Biochemist: The target is the MT0933-like antitoxin protein from Actinopolymorpha: MQIQKQQVVDFLNQHGQSDKAQAVSQHLPDTIDTDKHADQLKQHGVDPSQLTQGGLGDAAKDVGGKLGL

The starting nanobody is: QVQLQESGGGLVQAGGSLRLSCAASGRNSGSLAVGWFRKAPGKEREFVAAINLSDGETYYADSVKGRFAFSRDNAKNTVYLQMNSLKPEDTAVYYCVANRLVLDDSGQIVIRRYWGQGTQVTVSS

Folding the sequences together gives this model.
Amino acid sequence: MQIQKQQVVDFLNQHGQSDKAQAVSQHLPDTIDTDKHADQLKQHGVDPSQLTQGGLGDAAKDVGGKLGL
Amino acid sequence: QVQLQESGGGLVQAGGSLRLSCAASGRNSGSLAVGWFRKAPGKEREFVAAINLSDGETYYADSVKGRFAFSRDNAKNTVYLQMNSLKPEDTAVYYCVANRLVLDDSGQIVIRRYWGQGTQVTVSS
């Protein structure tokens, strides 16, 4: 799925992880693809790997790739 | 642990309106996307609507376009699915699903998919 870097940065800051927020801000693009940038996210303390498990199947096919639902 | 709780379901006359929301039980609202699906007896679960909370882009099933719309209450930092012009065929259990940033038990930040338990929407003729 595609997410905005600022949303990740804000979440990290809100949870007392400003070091990781700064690293994400400096090393990831403004639009993060959780599949393409999975290793970079993990390197900076955000693990997206559970999104690839247990999708919605045919019911979500129109939005599954875009929203990871 | 994070659990989603739907609200806003109930019984309404045809032509009426309901407003659904999906709330996480934890302190932190890290939702990246919210979707709604519905299941009626004798039918397969179907997609209703979804919103990407990162950019505000919305998606609607053809059967609900023009009748259902997301709205955001910035004062409450809340996203709602407004369901207008309800029809008996909209009768179903409505489930929210969300992708969320969460702090897990080990102190790691993860992106996880969560489902609600469902809320009944009944539209009487």

Structural biologist: Every structure and effect we discuss comes from a computed prediction of the interface, not from measurement.

Biochemist: Numbering each chain sequentially, the first trial changes the binder's serine 31 to proline, leucine 53 to tryptophan and isoleucine 111 to threonine. Would this variant improve our hit?

Structural biologist: No, it's a predicted setback. In CDR3, Ile111 rests against the target's Val46, Pro48 and Leu51 and pairs backbones with Asp47. The smaller, polar threonine trades all that for target Met1. Pro31 in CDR1 loses a backbone hydrogen bond to target Gln7, which CDR2 position 53 only grazes either way. Either loss could matter. The starting design remains the template, our best so far.

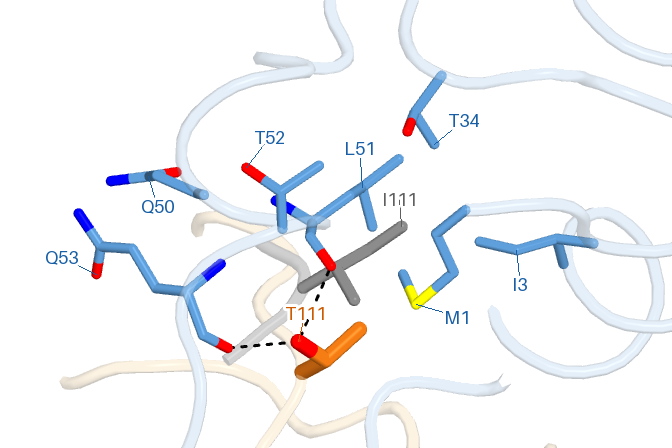
Isoleucine 111 to threonine near target Met1 and Leu51, with the old side chain gray, the new one orange and target residues blue. The close-ups each come from a single predicted structure, whose polar contacts are dashed; the description keeps to bonds found in a majority of the models.

Biochemist: Would isoleucine 109 to valine make a stronger or weaker candidate?

Structural biologist: Stronger, the prediction suggests. Both CDR3 residues touch the target's Phe11, Leu12 and Val46 and pair backbones with Asp47. Valine keeps the branched, hydrophobic character with one carbon fewer, but the unchanged contacts don't explain the gain. This becomes the template.

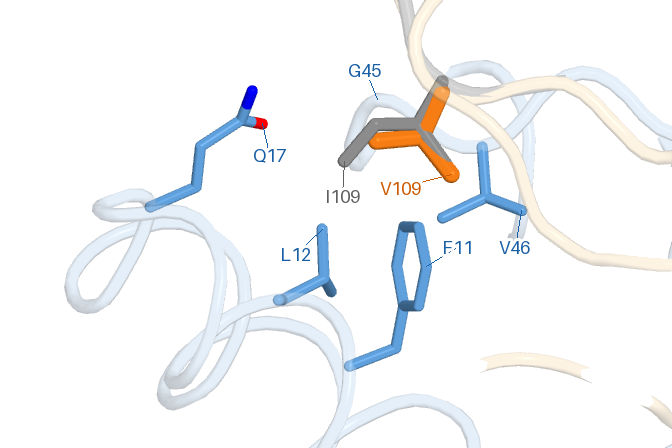
Isoleucine 109 to valine beside target Phe11, Leu12 and Val46.

Biochemist: Is it true that leucine 32 to threonine with arginine 113 to lysine leaves binding unaffected?

Structural biologist: No, predicted binding drops. Position 32 in CDR1 still meets target Ile3 and Gln7. In CDR3, Arg113 hydrogen-bonds to the target backbone at Gln53 and Gly68, whereas lysine just leans on Leu69. Arginine's broad guanidinium group may bridge carbonyls better, though this trial cannot separate the replacements.

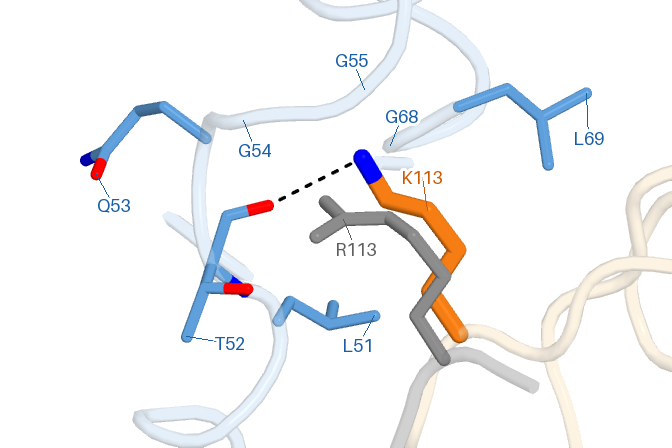
Arginine 113 to lysine near target Gln53, Gly68 and Leu69.

Biochemist: Tell me whether asparagine 99 to tyrosine with isoleucine 111 to phenylalanine raises binding.

Structural biologist: It doesn't; it lowers predicted binding sharply. Asn99 in CDR3 hydrogen-bonds to the target backbone at Leu67 and Gly68, and tyrosine loses both bonds. Phe111 adds contacts with target Ile3 and Thr34, but the binder shifts, suggesting that the rings don't fit the original arrangement.

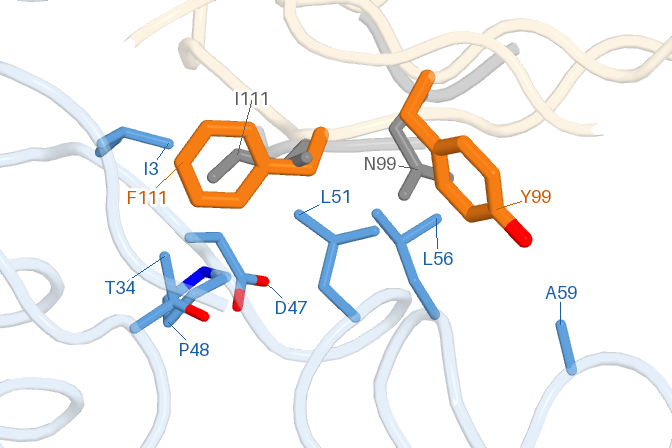
Isoleucine 111 to phenylalanine and asparagine 99 to tyrosine among target Ile3, Thr34, Pro48 and Leu51.

Biochemist: Does valine 110 to leucine make this a better binder?

Structural biologist: No, it's predicted to be about the same. The longer CDR3 side chain settles against target Asp47, which valine only brushes, but hydrocarbon against a charged residue probably offers little. The template keeps valine.

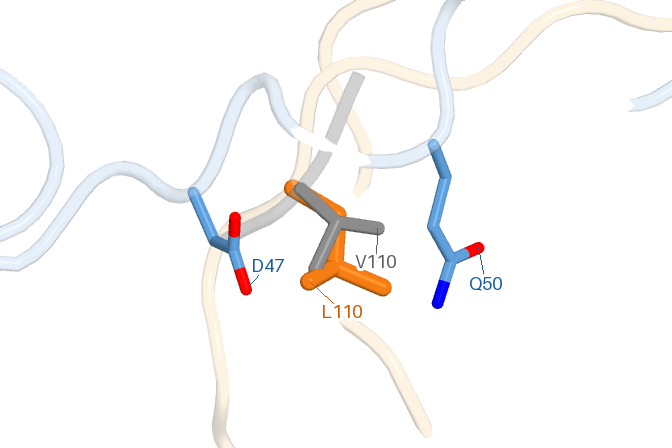
Valine 110 to leucine beside target Asp47 and Gln50.

Biochemist: Would the variant with only leucine 32 to threonine bind better or worse than the template?

Structural biologist: Far worse, by prediction. Threonine still reaches target Ile3 and Gln7, but the binder's Asn52 and Ser54 lose hydrogen bonds to target Gln2, Gln4 and Gln7. Leucine's hydrophobic bulk may help seat this end of the target against CDR2.

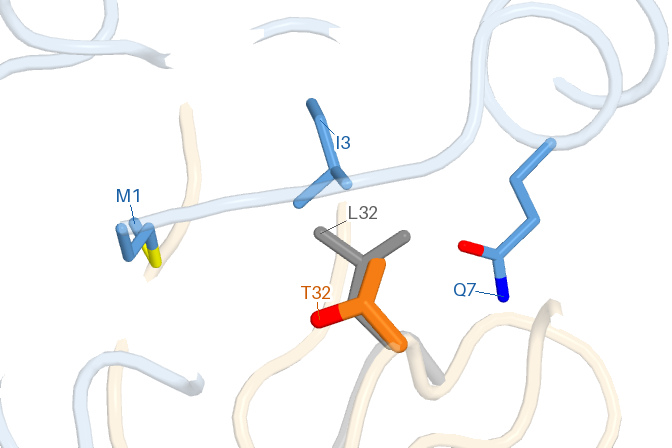
Leucine 32 to threonine near target Met1, Ile3 and Gln7.

Biochemist: Would changing serine 31 to tryptophan, valine 34 to tyrosine and leucine 103 to isoleucine improve our hit?

Structural biologist: No, it's a lateral move in the prediction. Ile103 in CDR3 sits more closely against target Phe11 and His15, but Trp31 loses the backbone bond to target Gln7. Position 34 in CDR1 still only skims target Leu69. Gains and losses may cancel, and the template stays.

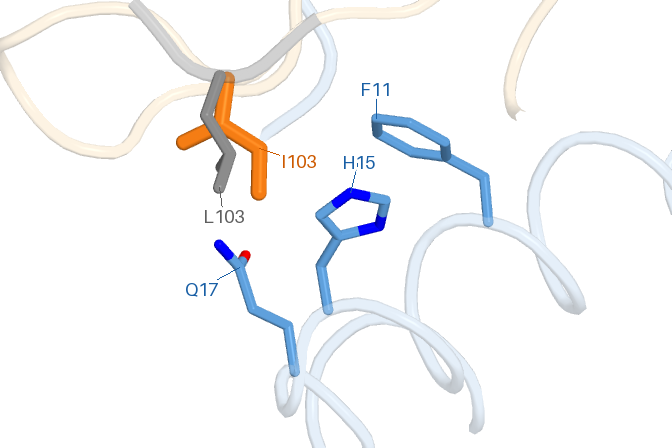
Leucine 103 to isoleucine beside target Phe11, His15 and Gln17.

Biochemist: Is the leucine 101 to tyrosine variant a stronger or weaker candidate?

Structural biologist: Much weaker, as modelled. Leu101 in CDR3 lies against Phe11 on a target helix. Tyrosine also reaches Gln7 and Val8 there, but the binder's Leu32 loses contact with Gln7, and its Arg113 loses the bond to target Gln53. The larger, hydroxyl-bearing ring may crowd the site even as it touches more.

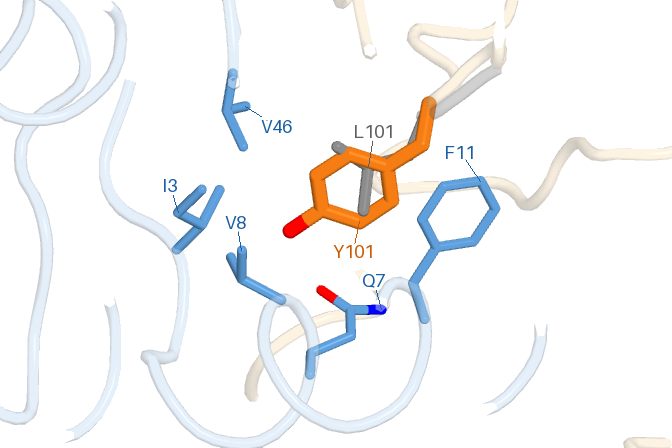
Leucine 101 to tyrosine near target Gln7, Val8 and Phe11.

Biochemist: Would glycine 30 to tyrosine, asparagine 52 to aspartate and valine 110 to leucine leave binding unaffected?

Structural biologist: No, predicted binding rises. Tyr30 in CDR1 covers target Gln7 and Phe11, which glycine scarcely reaches. Asp52 in CDR2 keeps contact with target Leu67 and loses a bond to the Gln2 backbone, but its charge may suit the target's nearby Lys66. Leu110 again meets target Asp47. Since that replacement is neutral alone, the other two are likelier contributors. All three enter the template.

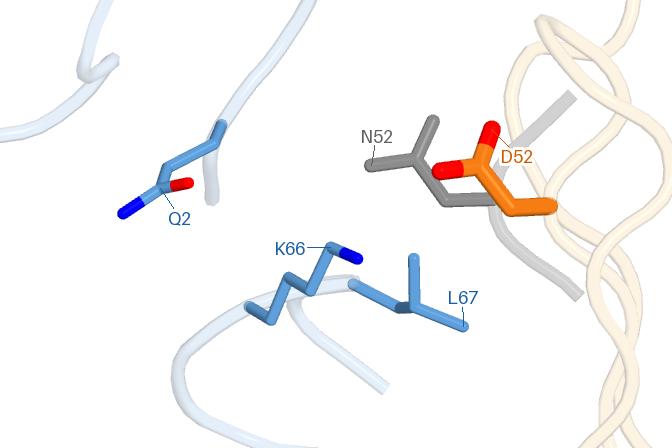
Asparagine 52 to aspartate near target Gln2, Lys66 and Leu67.

Biochemist: Do serine 54 to asparagine and isoleucine 111 to phenylalanine raise binding?

Structural biologist: They don't; predicted binding falls steeply. In the template, Ser54 in CDR2 only grazes target Gln4 and Gln7, while Ile111 nestles among target Val46, Pro48 and Leu51. The variant cannot be placed reliably, so its contacts are unknown. Phe111 again accompanies a large loss, which makes its bulk suspect without isolating it.

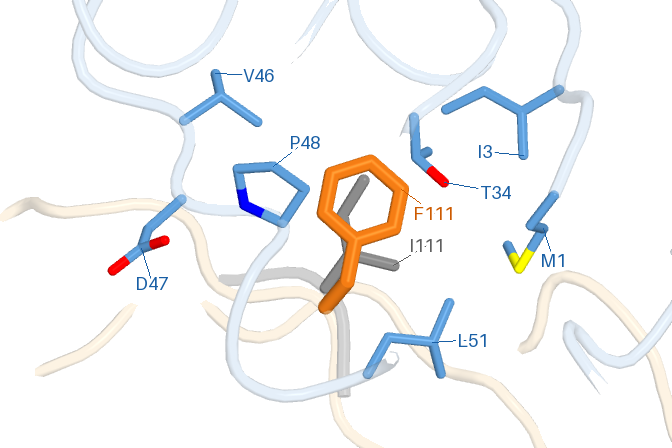
Isoleucine 111 to phenylalanine among target Val46, Pro48 and Leu51.

Biochemist: Does asparagine 99 to tryptophan make a better binder?

Structural biologist: No, a far worse one is predicted. Tryptophan touches target Met1 and Leu69 but gives up Leu51 and the backbone bonds to Leu67 and Gly68. The binder's Arg113 also loses its bond to Gly68. A big ring apparently cannot substitute for that polar hold on the target's tail.

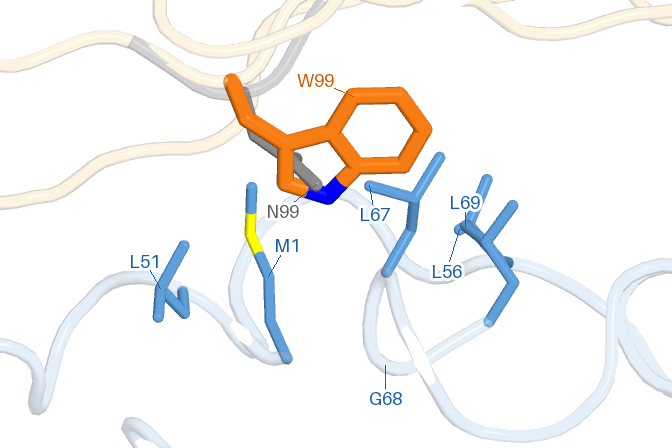
Asparagine 99 to tryptophan near target Met1, Leu67, Gly68 and Leu69.

Biochemist: And asparagine 99 to histidine: better or worse than the template?

Structural biologist: Far worse in the prediction. Histidine retains only target Met1, losing the same backbone bonds. Polarity alone seems insufficient; the size and geometry of asparagine's amide probably matter.

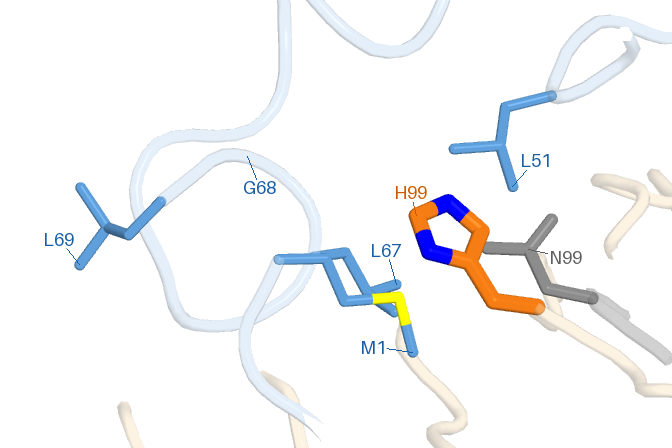
Asparagine 99 to histidine near target Met1, Leu51, Leu67 and Gly68.

Biochemist: Would adopting valine 102 to arginine and isoleucine 111 to valine improve our hit?

Structural biologist: No, it's a large predicted setback. Position 102 in CDR3 hardly reaches target Phe11 either way. Val111 keeps the backbone pairing with target Asp47 but loses Val46. It may underfill that hydrophobic patch, although the new charge at 102 could also contribute.

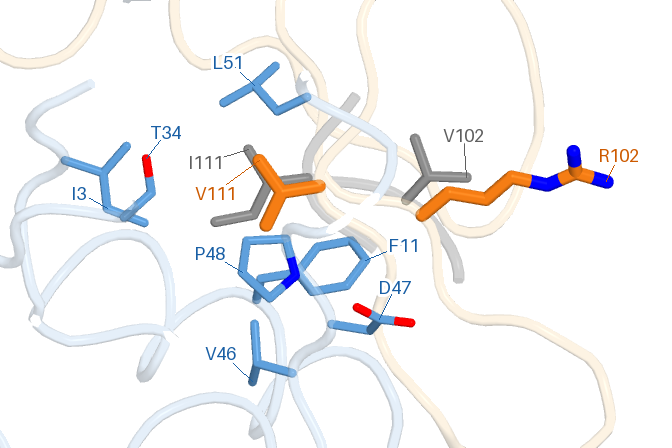
Isoleucine 111 to valine and valine 102 to arginine with target Phe11, Val46, Asp47 and Leu51.

Biochemist: Would aspartate 52 to glycine with leucine 101 to tryptophan give a stronger or weaker candidate?

Structural biologist: We'd expect a much weaker one. The template's Asp52 touches target Leu67, and its Leu101 meets target Val8 and Phe11, but the variant has no trustworthy arrangement to compare. Crowding at 101 would agree with the tyrosine result, and glycine might also loosen CDR2.

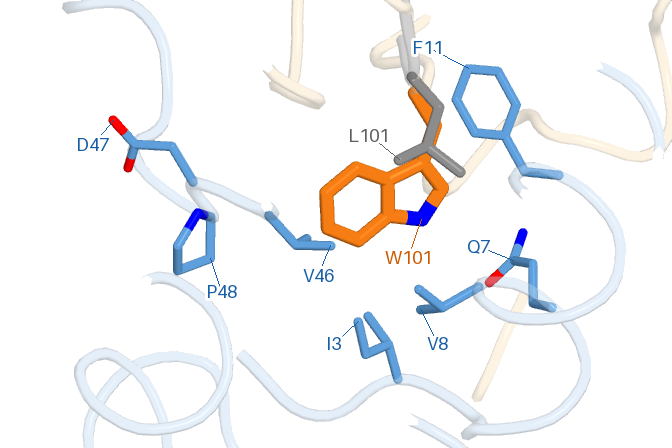
Leucine 101 to tryptophan near target Gln7, Val8 and Phe11.

Biochemist: Is binding unaffected by leucine 32 to methionine, tyrosine 59 to histidine and leucine 110 to alanine?

Structural biologist: No, computed binding drops heavily. Met32 keeps target Ile3 and Gln7 but loses Met1, and Ala110 still meets target Asp47. The clearest change is in CDR2, where Tyr59 lies along the target helix at Val63 and Leu67 and hydrogen-bonds to Lys66. Histidine holds none of these steadily, perhaps for lack of reach, though the blame may be shared.

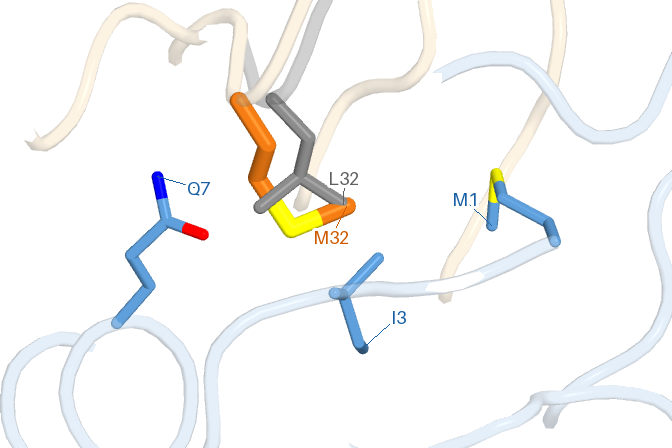
Leucine 32 to methionine beside target Met1, Ile3 and Gln7.

Biochemist: Tell me whether tyrosine 30 to tryptophan, leucine 32 to valine and arginine 113 to tyrosine raise binding.

Structural biologist: They don't; they greatly lower predicted binding. In the template, Tyr30 and Leu32 cover the target's N-terminal region, and Arg113 bonds to the target backbone at Leu51, Gly54 and Gly68. Tyrosine is unlikely to reproduce those bonds, but without a dependable structure the cause stays open.

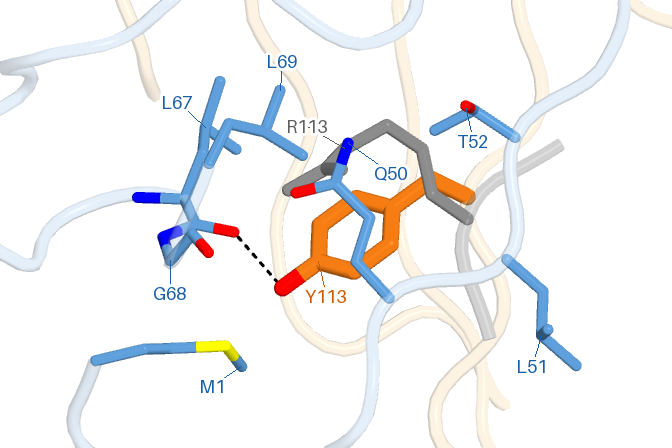
Arginine 113 to tyrosine near target Leu51, Gly68 and Leu69.

Biochemist: Does alanine 33 to tryptophan make a better binder?

Structural biologist: No, a worse one, as modelled. Ala33 in CDR1 touches target Leu67. Tryptophan adds target Met1, Leu69 and a bond to the Leu67 backbone. However, the binder's Asp52 and Val97 lose contacts with this tail, and its Asn99 loses the bond to Gly68. The ring seems to gain at its neighbours' expense.

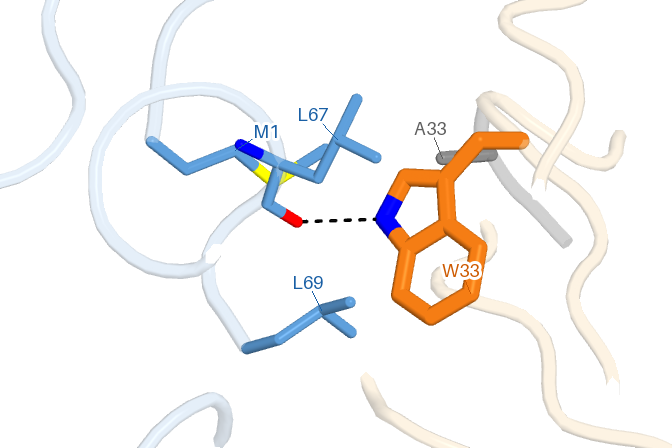
Alanine 33 to tryptophan beside target Met1, Leu67 and Leu69.

Biochemist: With valine 34 to alanine and leucine 53 to tryptophan, is binding better or worse than the template's?

Structural biologist: Better, the prediction says. Before and after, position 34 only brushes target Leu69, and position 53 target Gln7. The binder's Asn28 gains a hydrogen bond to target His15 as its Arg27 loses one, so the contacts offer no clear explanation. Both replacements join the template.

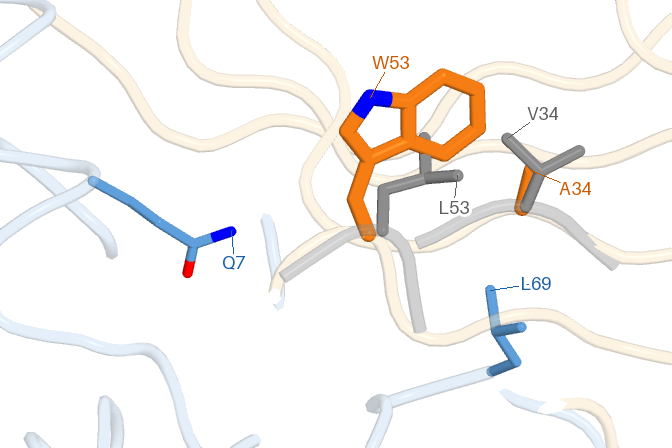
Valine 34 to alanine and leucine 53 to tryptophan with target Gln7 and Leu69.

Biochemist: Would changing leucine 32 to histidine, asparagine 99 to tyrosine and valine 102 to leucine improve our hit?

Structural biologist: No, it's a major predicted setback, and no reliable complex emerges. Val102 has little contact to lose, but Leu32 sits against target Ile3 and Gln7, and Asn99 bonds to the target's tail. Single replacements at both positions fare badly, so they are the likelier causes.

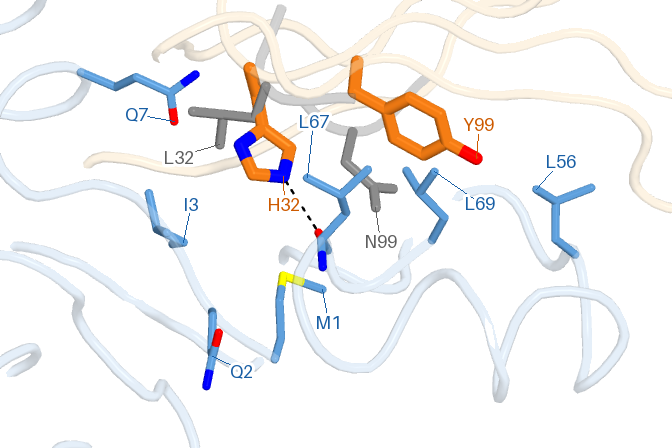
Asparagine 99 to tyrosine and leucine 32 to histidine near target Met1, Ile3, Gln7 and Leu67.

Biochemist: Which design comes out best overall?

Structural biologist: The one combining glycine 30 to tyrosine, valine 34 to alanine, asparagine 52 to aspartate, leucine 53 to tryptophan, isoleucine 109 to valine and valine 110 to leucine. It is predicted to bind far better than the start, with a confidently modelled interface.

Its sequence is: QVQLQESGGGLVQAGGSLRLSCAASGRNSYSLAAGWFRKAPGKEREFVAAIDWSDGETYYADSVKGRFAFSRDNAKNTVYLQMNSLKPEDTAVYYCVANRLVLDDSGQVLIRRYWGQGTQVTVSS

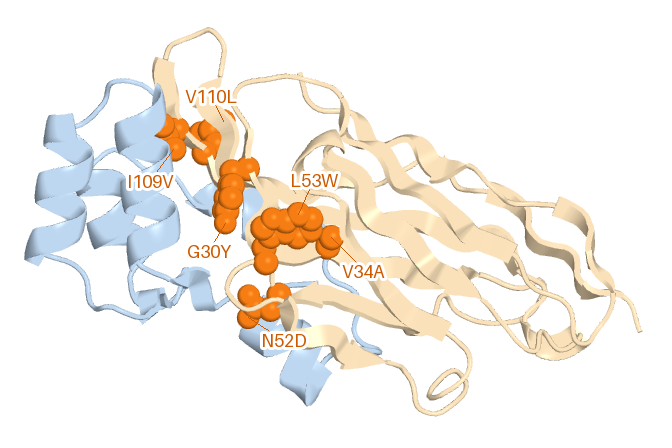
The whole final complex, with the target pale blue, the binder pale orange and side chains that differ from the start as orange spheres.

Biochemist: So what does this target want from a binder?

Structural biologist: The predictions favor a CDR3 that pairs backbones with target Asp47 and presents moderately sized aliphatic side chains. That means Leu101 against target Val8 and Phe11, Val109 against Phe11, Leu12 and Val46, and Ile111 against Val46, Pro48 and Leu51. They also favor precise hydrogen bonding to the target's backbone, from Asn99 to Leu67 and Gly68, and from Arg113 to Leu51 and Gly68.

Around that core, the favored binder has hydrophobic Leu32 and aromatic Tyr30 by target Gln7, small Ala33 by the tail, and Tyr59 along target Val63 and Leu67. Its Asp52 and Glu57 form salt bridges with target Lys66. Framework residues Phe37, Phe47 and Trp115 add hydrophobic contacts, though no trial tests them.

The predictions argue against rings at binder positions 33, 99 and 101, against threonine at 32 and, less certainly, against replacing Tyr59, Ile111 or Arg113. Peripheral positions such as 34, 53 and 110 appear to leave more room for change, while extra contacts seem to be a poor bargain when they disturb those already in place.